# Designing a nanobody against a bacterial methyltransferase domain

## The target and its site

The target is the methyltransferase small domain-containing protein from Faecalibaculum, or possibly one domain of it. Proteins of this family typically transfer methyl groups from S-adenosylmethionine.

Target sequence: MTESGLEKKTGPEMEAEKPLRQDWFLDPDRRIWQQPDHFRFNTDTALLAKFMVIRPGETVIDIGTNNGVLLVYADDSHPAFMTGIELLHEPAQVARLNLSVCRSPWEILEQPVQQVMDRKADVVISNPPYFSLRATDRKTPLTLRQQGRAEFHLTLGELCEAASRFLNDGGRFYLVHRPDRLQEILTVLEKHHLIVKRLQLVYDRRDSLCKSLLVEARKNGRTGGLVMEPPLWIGVAAGDGNEERSGDSGCRLGEPDTLAV

The site combines three kinds of surface. Helices supply H89, E90, Q93, V94, R96, L97, S100 and V101; strands supply Q22, R31, W33, W106 and E107; loops supply E17, K18, P19, L20, Q35 and R119. Greasy patches around L20, W33, L97 and W106 therefore lie among charged and polar groups.

The binder is a nanobody, a single antibody domain that makes contact mainly through three loops, CDR1 to CDR3. Its residues are numbered sequentially along the chain.

Starting binder sequence: EVQLVESGGGLVQPGGSLRLSCAASGSISNFDLMAWYRQAPGKGRELVAGILSSGILVYADSVKGRFTISRDNAKNTLYLQMNSLRPEDTAVYYCAFISTGSRTGRHERYWGQGTLVTVSS

Folding the sequences together gives this model.
């Protein structure tokens, strides 16, 4: 035994990641750098951004901030401070790039969320790429990219524990998630003293199944008084490479269909 | 604490070139982002070019192919080579370093005072 582990390949570089590119998010003037090989913002991200309410002077924590898009959006509301938590170094660097033009003070923490203990906020947001091991274990082996994400994503319980720990009393947690997990979502939120106060169901079409669930929960809120927002019907989402509009790619929501409320 | 001093601005004709320098008093090896920003009168500040800690370079679409960002660690200096200048490049140019404070985990942003670039006949 002469050189343990030393024959690591030193040949040609590993396949280069694609260049970063700018995409706009809900406004042509809001340009967000994204790594095409990372998770990119999507319709759920845009839905959460429009559903959440952040007021001037509030503090915000984004759990799993990825490229920071929700915090860049939050900056328009003039928060007093913004914290992004992102375990992966490469997305965190992209987040810092995107937040560099923001007016509000900010930080990006490259830590497991369970280890962040000394932060408080009025608002917590999360667009988790939540990943069920049961769904992946039964049918298809994870790709290397999916496996990396699964290793770093929180369970719903861990997410809600962290959100509750971060929130000031009376603060709000905003979450977008799969509707088929509704019972679990409500149960776990309540276990962690996060009481749902607004709920909105999102559909592609009038006759489709519910596609996305938008939740606002309040720390130590009183049970009762839940507001079920009118259902949101959306068309085909923009941002999938439609270059006919301006030569820029972006993310926009289809026009809401309020006729089926 | 890092202090940043920009230089190299001035008046130049369209199609001309300038090289901006940003000298840092302190180590620039502990940065998350080193970048040049610009602000035209009546407009918000925009990113022109940046170097991420990974070494990745980024350029605003409006300057790609015309501007080149670089650094010299021995001289603790960030550069912006600006070629084929246009009137719309007229702005005050700021260098900025963003680093994570080792004790607090919070980002510290260091800005220079800016150097004026005017592109006009």
């Amino acid at each position: 035994m002469t050189e343990s582990g030393l024959e690591k390949k030193t040949g040609p570089e590993m396949e280069a990641e694609k260049p970063l590119r700018q995409d706009w998010f809900l406004d042509p003037d809001r340009r967000i750098w994204q790594q095409p090989d990372h998770f990119r913002f999507n319709t759920d991200t845009a839905l959460l951004a429009k559903f959440m309410v952040i007021r001037p002077g509030e503090t915000v924590i984004d759990i799993g901030t990825n490229n920071g898009v929700l915090l860049v959006y939050a900056d328009d509301s003039h928060p007093a401070f913004m914290t992004g938590i992102e375990l992966l170094h490469e997305p965190a660097q992209v987040a810092r790039l995107n937040l560099s033009v923001c007016r509000s003070p900010w930080e990006i923490l490259e830590q497991p969320v369970q280890q962040v203990m000394d932060r408080k906020a009025d608002v917590v947001i999360s667009n988790p790429p939540y990943f069920s091991l049961r769904a992946t274990d039964r049918k298809t082996p994870l790709t290397l990219r999916q496996q990396g994400r699964a290793e770093f994503h929180l369970t719903l319980g861990e997410l809600c524990e962290a959100a509750s720990r971060f929130l000031n009393d009376g603060g709000r947690f905003y979450l977008v998630h799969r509707p088929d997990r509704l019972q679990e979502i409500l149960t776990v939120l309540e276990k962690h003293h996060l009481i749902v106060k607004r709920l909105q169901l999102v559909y592609d079409r009038r006759d489709s199944l519910c596609k996305s669930l938008l939740v606002e929960a309040r720390k130590n809120g009183r049970t009762g008084g839940l507001v079920m927002e009118p259902p949101l019907w959306i068309g085909v989402a923009a941002g999938d490479g439609n270059e006919e509009r301006s030569g820029d790619s972006g993310c926009r929501l289809g026009e809401p269909d309020t006729l089926a409320v | 604490e890092v202090q940043l001093v920009e230089s190299g601005g001035g008046l130049v004709q369209p199609g001309g070139s300038l090289r901006l320098s940003c000298a840092a008093s302190g180590s620039i090896s502990n940065f998350d982002l080193m970048a040049w920003y610009r602000q035209a009168p009546g407009k918000g500040r925009e990113l022109v070019a940046g170097i991420l800690s990974s070494g990745i370079l980024v350029y605003a679409d409006s300057v790609k192919g015309r501007f080149t960002i670089s650094r010299d660690n021995a001289k603790n200096t960030l550069y912006l080579q600006m070629n084929s200048l246009r009137p719309e490049d007229t702005a005050v140019y700021y260098c900025a370093f963003i680093s994570t404070g080792s004790r607090t985990g919070r980002h510290e942003r260091y800005w220079g005072q800016g150097t004026l670039v005017t592109v006009s006949s």

Every structure and ranking here is a model's computed opinion of the interface; none was measured at the bench. Each design mutates the current lead, which at first is the starting binder.

## CDR3 and CDR2 against the helices

The first design is H107F, in CDR3. The binder's H107 hydrogen-bonds to the target's R96 and to the backbone of I108, and packs against R96, W106 and E107. The design ranks far worse, and the lead is unchanged. The model no longer settles on a placement for F107, so its contacts can't be read. A likely reason is that phenylalanine is aromatic but has no side-chain group to replace those hydrogen bonds.

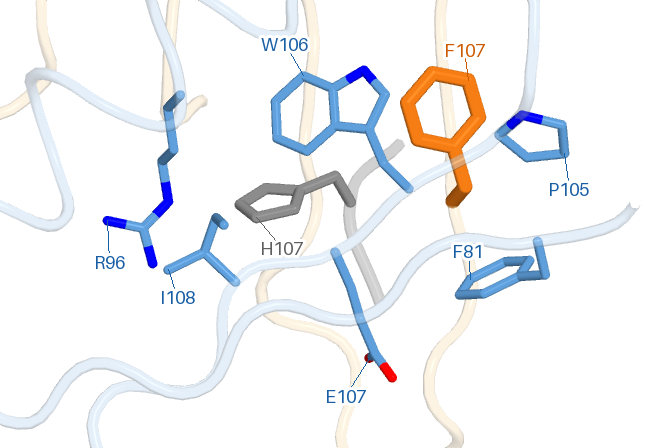
Close-up of H107F, with the old side chain in gray, the new one in orange and target residues including R96, W106, E107 and I108 in blue. Dashes in these pictures mark polar contacts in a single prediction; only those that persist from model to model count as bonds in the text.

Next come two CDR2 mutations together, L52V and S54R. L52 packs against the target's L97, while S54 offers a backbone hydrogen bond to Q93. The predicted effect is strongly negative, and the lead stays. Neither new residue is placed with confidence. Arginine is much bulkier than serine and valine is smaller than leucine, so either could disturb the fit; the pair can't be separated.

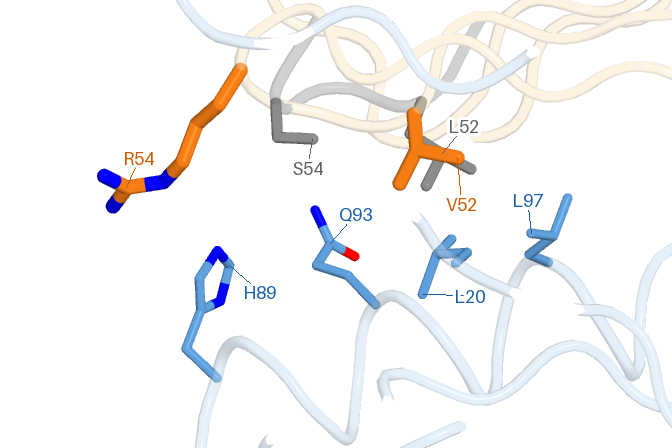
Close-up of L52V and S54R near target residues L20, H89, Q93 and L97.

T104Q returns to CDR3, where the backbone of T104 hydrogen-bonds to the target's R119. This design scores level with the lead, which is kept. Q104 has only slight contact with R119. The side chain probably matters little here, since the original contact came from the backbone.

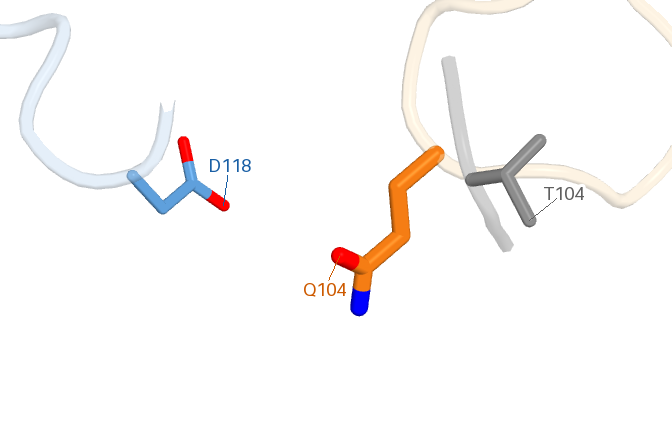
Close-up of T104Q, with target residue D118 drawn.

## CDR1 and CDR3 around R96

Here D32N in CDR1 is combined with I98L in CDR3. D32 packs against the target's R96 and forms a salt bridge with it; I98 packs against S100 and W106. The pair is a poorer predicted binder, so the lead remains. N32 still packs against R96, but the salt bridge is gone, and L98 keeps W106 while losing S100. Losing the negative charge opposite R96 may contribute, though I98L could share the blame.

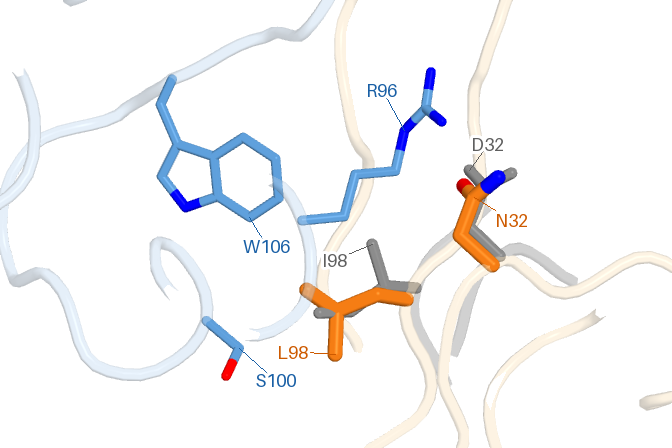
Close-up of D32N and I98L near target residues R96, S100 and W106.

D32R and H107G alter both binder residues that engage R96: D32 through its salt bridge, H107 through a hydrogen bond and packing. The result is a large predicted loss, and the lead is not replaced. Neither R32 nor G107 has a dependable modelled position. Arginine would set positive charge near positive charge, and glycine has no side chain to hydrogen-bond; which matters more is unresolved.

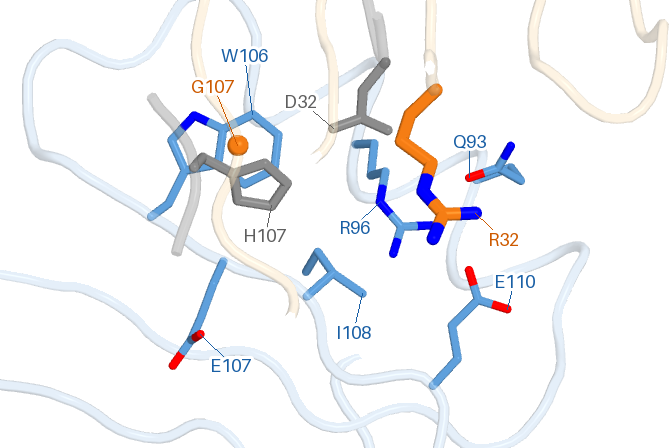
Close-up of D32R and H107G near target residues including Q93, R96, W106 and E107.

H107Q changes position 107 alone, again starting from the histidine that touches R96, W106, E107 and the backbone of I108. This design ranks better and becomes the current lead. Q107 keeps every one of those contacts, which suggests that a polar side chain suffices without an aromatic ring. Elsewhere, D32 exchanges its salt bridge with R96 for a hydrogen bond to Q93, and the binder's D61 gains a salt bridge with R31. The contacts don't show which change accounts for the gain.

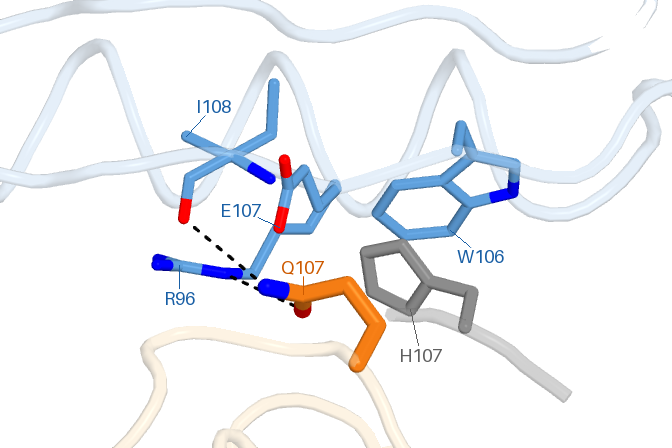
Close-up of H107Q near target residues R96, W106, E107 and I108.

## Positions 58 and 98

V58G removes a CDR2 side chain that packs against the target's L20, W33 and L97. It scores below the lead, which stays in place. G58 only grazes L20 and W33, and the binder shifts in the model. S54 gains a hydrogen bond to E90, but D32 loses Q93 and R106 loses a salt bridge with E107. The lost greasy packing is a plausible cause.

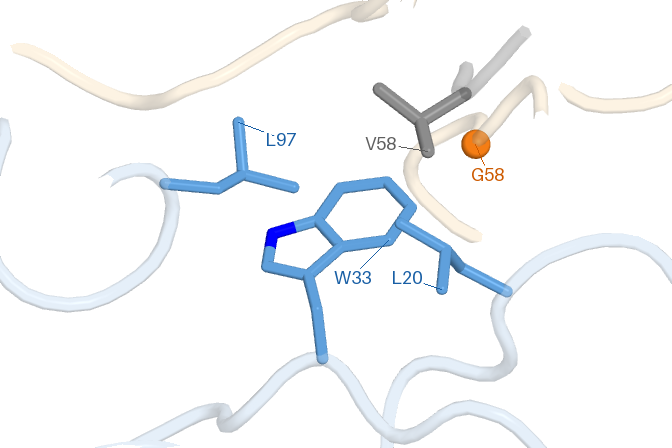
Close-up of V58G near target residues L20, W33 and L97.

I98F enlarges a CDR3 side chain that, in the current lead, packs against W106. The predicted effect is negative, and the mutation is not carried forward. F98 does pack against both S100 and W106, yet Q107 loses its packing on E107 and its hydrogen bond to the backbone of I108. The larger ring may crowd its surroundings.

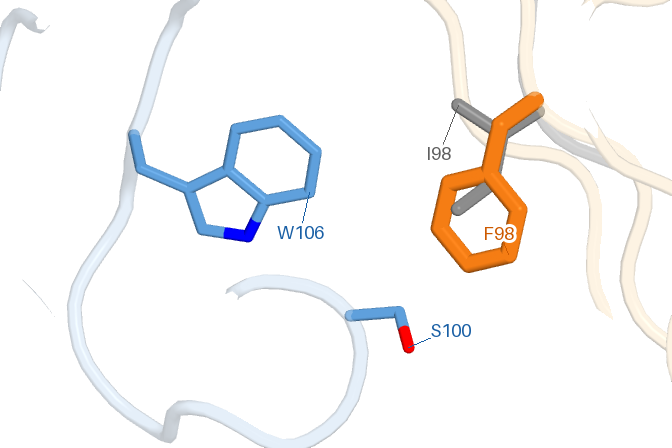
Close-up of I98F near target residues S100 and W106.

The next design makes V58G and I98F together. The residues replaced are the same: V58 on L20, W33 and L97, and I98 on W106. The pair is a far better predicted binder, and both mutations enter the current lead. The binder shifts; F98 now packs against S100, G58 still touches L20 and W33 only lightly, L57 pairs backbone to backbone with L20, and S54 hydrogen-bonds to E90. Since each mutation alone ranked worse, the gain belongs to the combination. The smaller residue may make room for a pose that suits the larger one, but the contacts don't prove it.

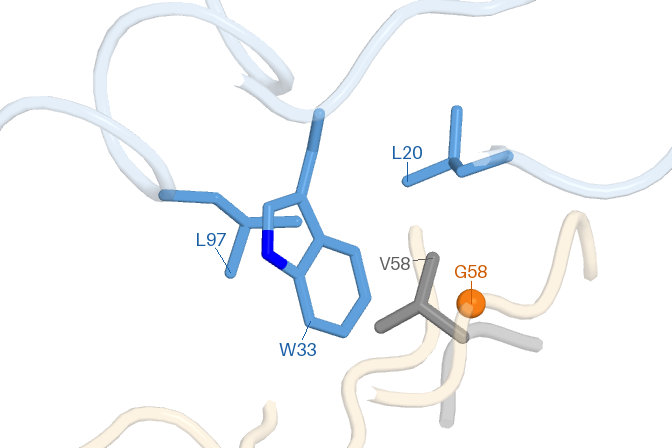
Close-up of V58G, from the design that also carries I98F, near target residues L20, W33 and L97.

## The CDR2 edge and its neighbor in CDR1

L57I swaps one greasy CDR2 side chain for another. L57 packs against the target's L6 and shares a backbone-to-backbone hydrogen bond with L20. The ranking barely moves, and the lead is retained. I57 keeps the backbone bond but not the packing on L6, so that packing probably adds little.

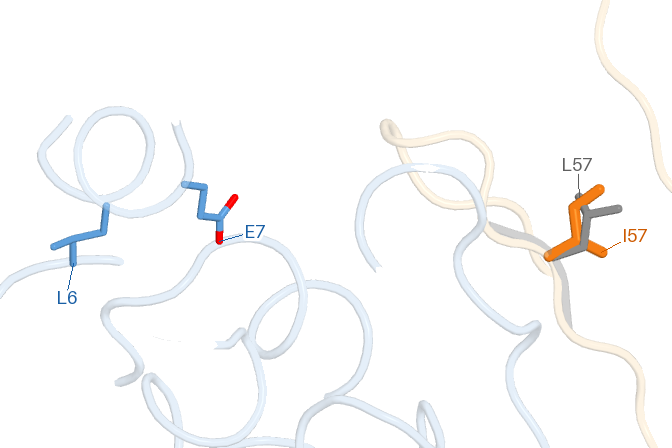
Close-up of L57I near target residues L6 and E7.

I51L and L52Y sit side by side in CDR2. I51 has no lasting contact with the target, whereas L52 packs against Q93. This design ranks far below the lead, which is unchanged. The model gives no trustworthy placement for either new residue. Tyrosine's larger ring may not fit where leucine did, but I51L came with it and can't be excluded.

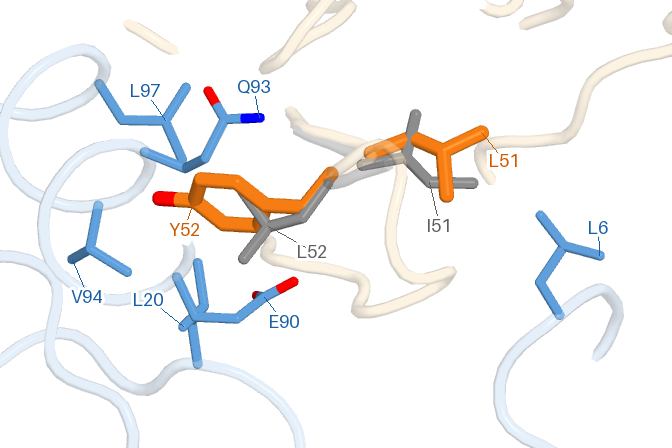
Close-up of I51L and L52Y, laid onto the earlier design's pose, near target residues including L20, E90, Q93 and L97.

L33I reshapes a greasy CDR1 side chain that packs against the target's L97. There is no real change in rank, and L33 stays in the lead. I33 packs against Q93, R96 and L97, while D32 loses its packing on H89. The two side chains are alike in size and greasiness, which fits the even result.

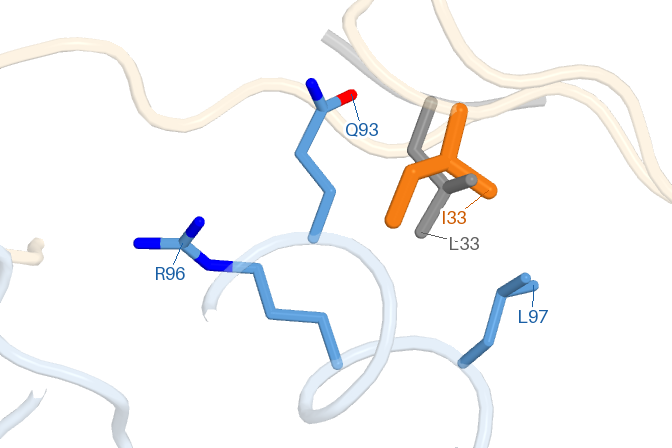
Close-up of L33I near target residues Q93, R96 and L97.

L57V and Y59P change two CDR2 residues: L57, with its L6 packing and backbone bond to L20, and Y59, which only brushes W33. Together they bring a large predicted loss, and the lead stands. V57 packs against L20, W33 and L97, but its backbone bond is not kept; P59 still only brushes W33. The pose shifts, and S54 loses E90. Proline's rigidity may disturb the strand, though the mutations were not tested apart.

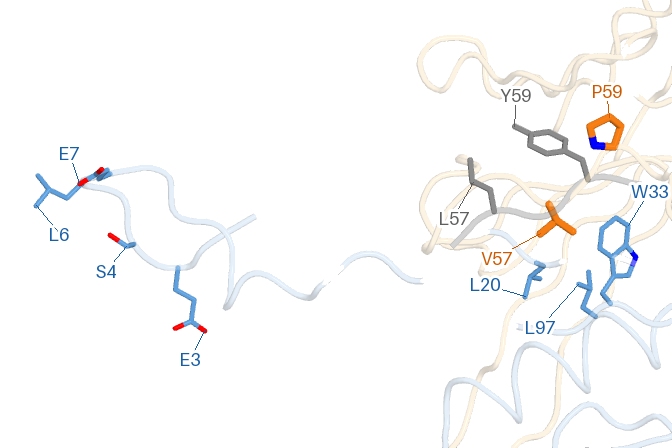
Close-up of L57V and Y59P near target residues including L6, L20, W33 and L97.

L57Y and G58F place two aromatic residues together. L57 has the contacts just described, and G58 lightly touches L20 and W33. The design is a much poorer predicted binder, so neither mutation is kept. Neither ring finds a confident position. Bulk is the likely problem, particularly where glycine sat, but the pair leaves this open.

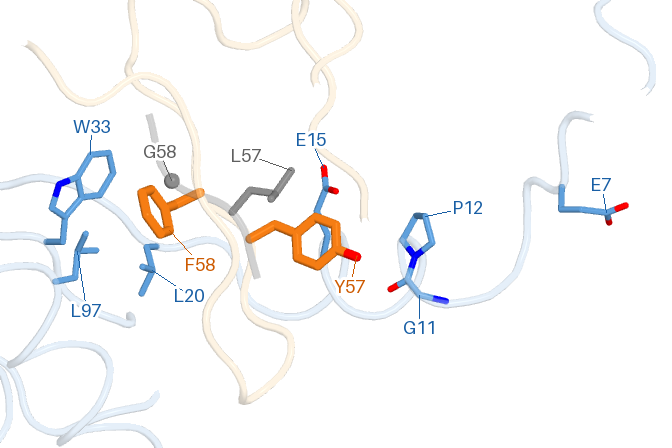
Close-up of L57Y and G58F near target residues including E15, L20, W33 and L97.

L33Q puts a polar side chain where L33 packs against L97. It ranks better than the lead and takes its place. Q33 hydrogen-bonds to the backbone of Q93 and packs against Q93. As the pose shifts, Y37 and R45 gain hydrogen bonds to the backbones of L97 and S100. Glutamine's ability to hydrogen-bond, which leucine lacks, probably helps.

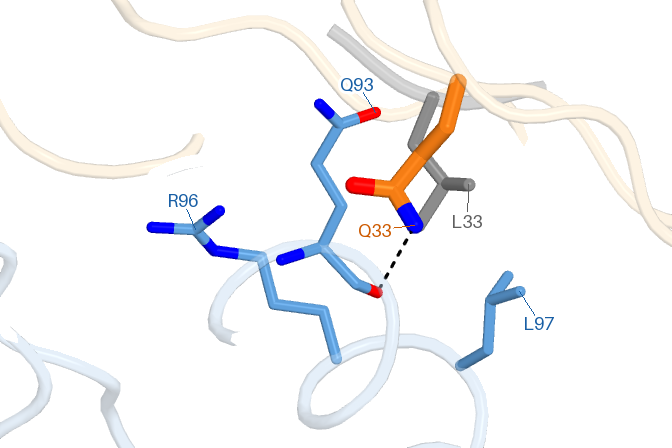
Close-up of L33Q near target residues Q93, R96 and L97.

## The Q93 and W106 contacts

S53R in CDR2 is paired with R109Y in CDR3. S53 hydrogen-bonds to Q93 through both backbone and side chain; R109 hydrogen-bonds to the backbone of W106 and packs against its ring. The predicted effect is strongly negative, and the lead is kept. R53 holds no stable contact, while Y109 packs against S100 and W106 and hydrogen-bonds to the backbone of R96. The loss of S53's bonds to Q93 is a reasonable suspect, but R109Y may also contribute.

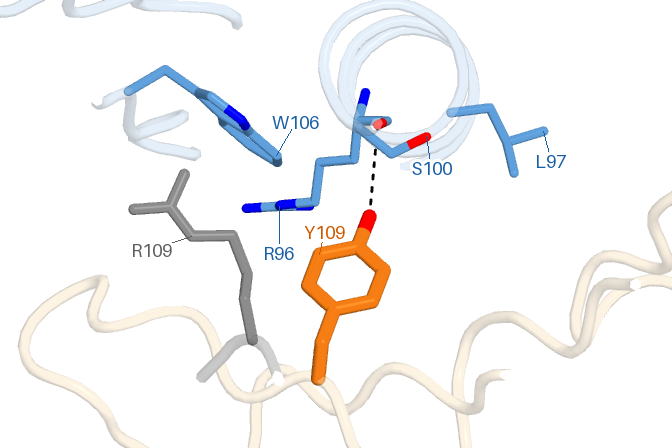
Close-up of R109Y near target residues R96, L97, S100 and W106.

The best design overall is the lead carrying H107Q, V58G, I98F and L33Q, which ranks far better than the starting binder.

Final binder sequence: EVQLVESGGGLVQPGGSLRLSCAASGSISNFDQMAWYRQAPGKGRELVAGILSSGILGYADSVKGRFTISRDNAKNTLYLQMNSLRPEDTAVYYCAFFSTGSRTGRQERYWGQGTLVTVSS

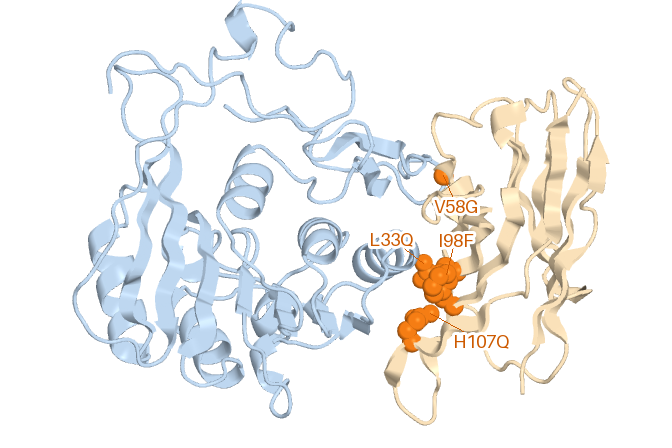
The whole final complex, with the target in pale blue, the binder in pale orange and the side chains that differ from the start as orange spheres.

## What this target wants from a binder

The predictions favor a polar side chain at 107 that can hydrogen-bond to R96: glutamine ranks above histidine, phenylalanine falls far below, and glycine fails in a pair. At 33, glutamine, which reaches the backbone of Q93, is favored over leucine or isoleucine.

Positions 58 and 98 should be chosen together. Glycine with phenylalanine is strongly favored, but neither helps alone. Next door, L57 tolerates isoleucine, and its backbone bond to L20 looks worth keeping; the valine and tyrosine versions fell only in pairs.

Serines at 53 and 54 serve the Q93 and E90 region in the final model, and leucine at 52 packs against L20, E90 and Q93. Arginine at either serine, or valine or tyrosine at 52, is best avoided, with the caution that each was tried only alongside another mutation. The same doubt covers replacing R109, which holds W106. An acid at 32 looked useful opposite R96 early on, but it makes no listed contact in the final model, so its role there is uncertain.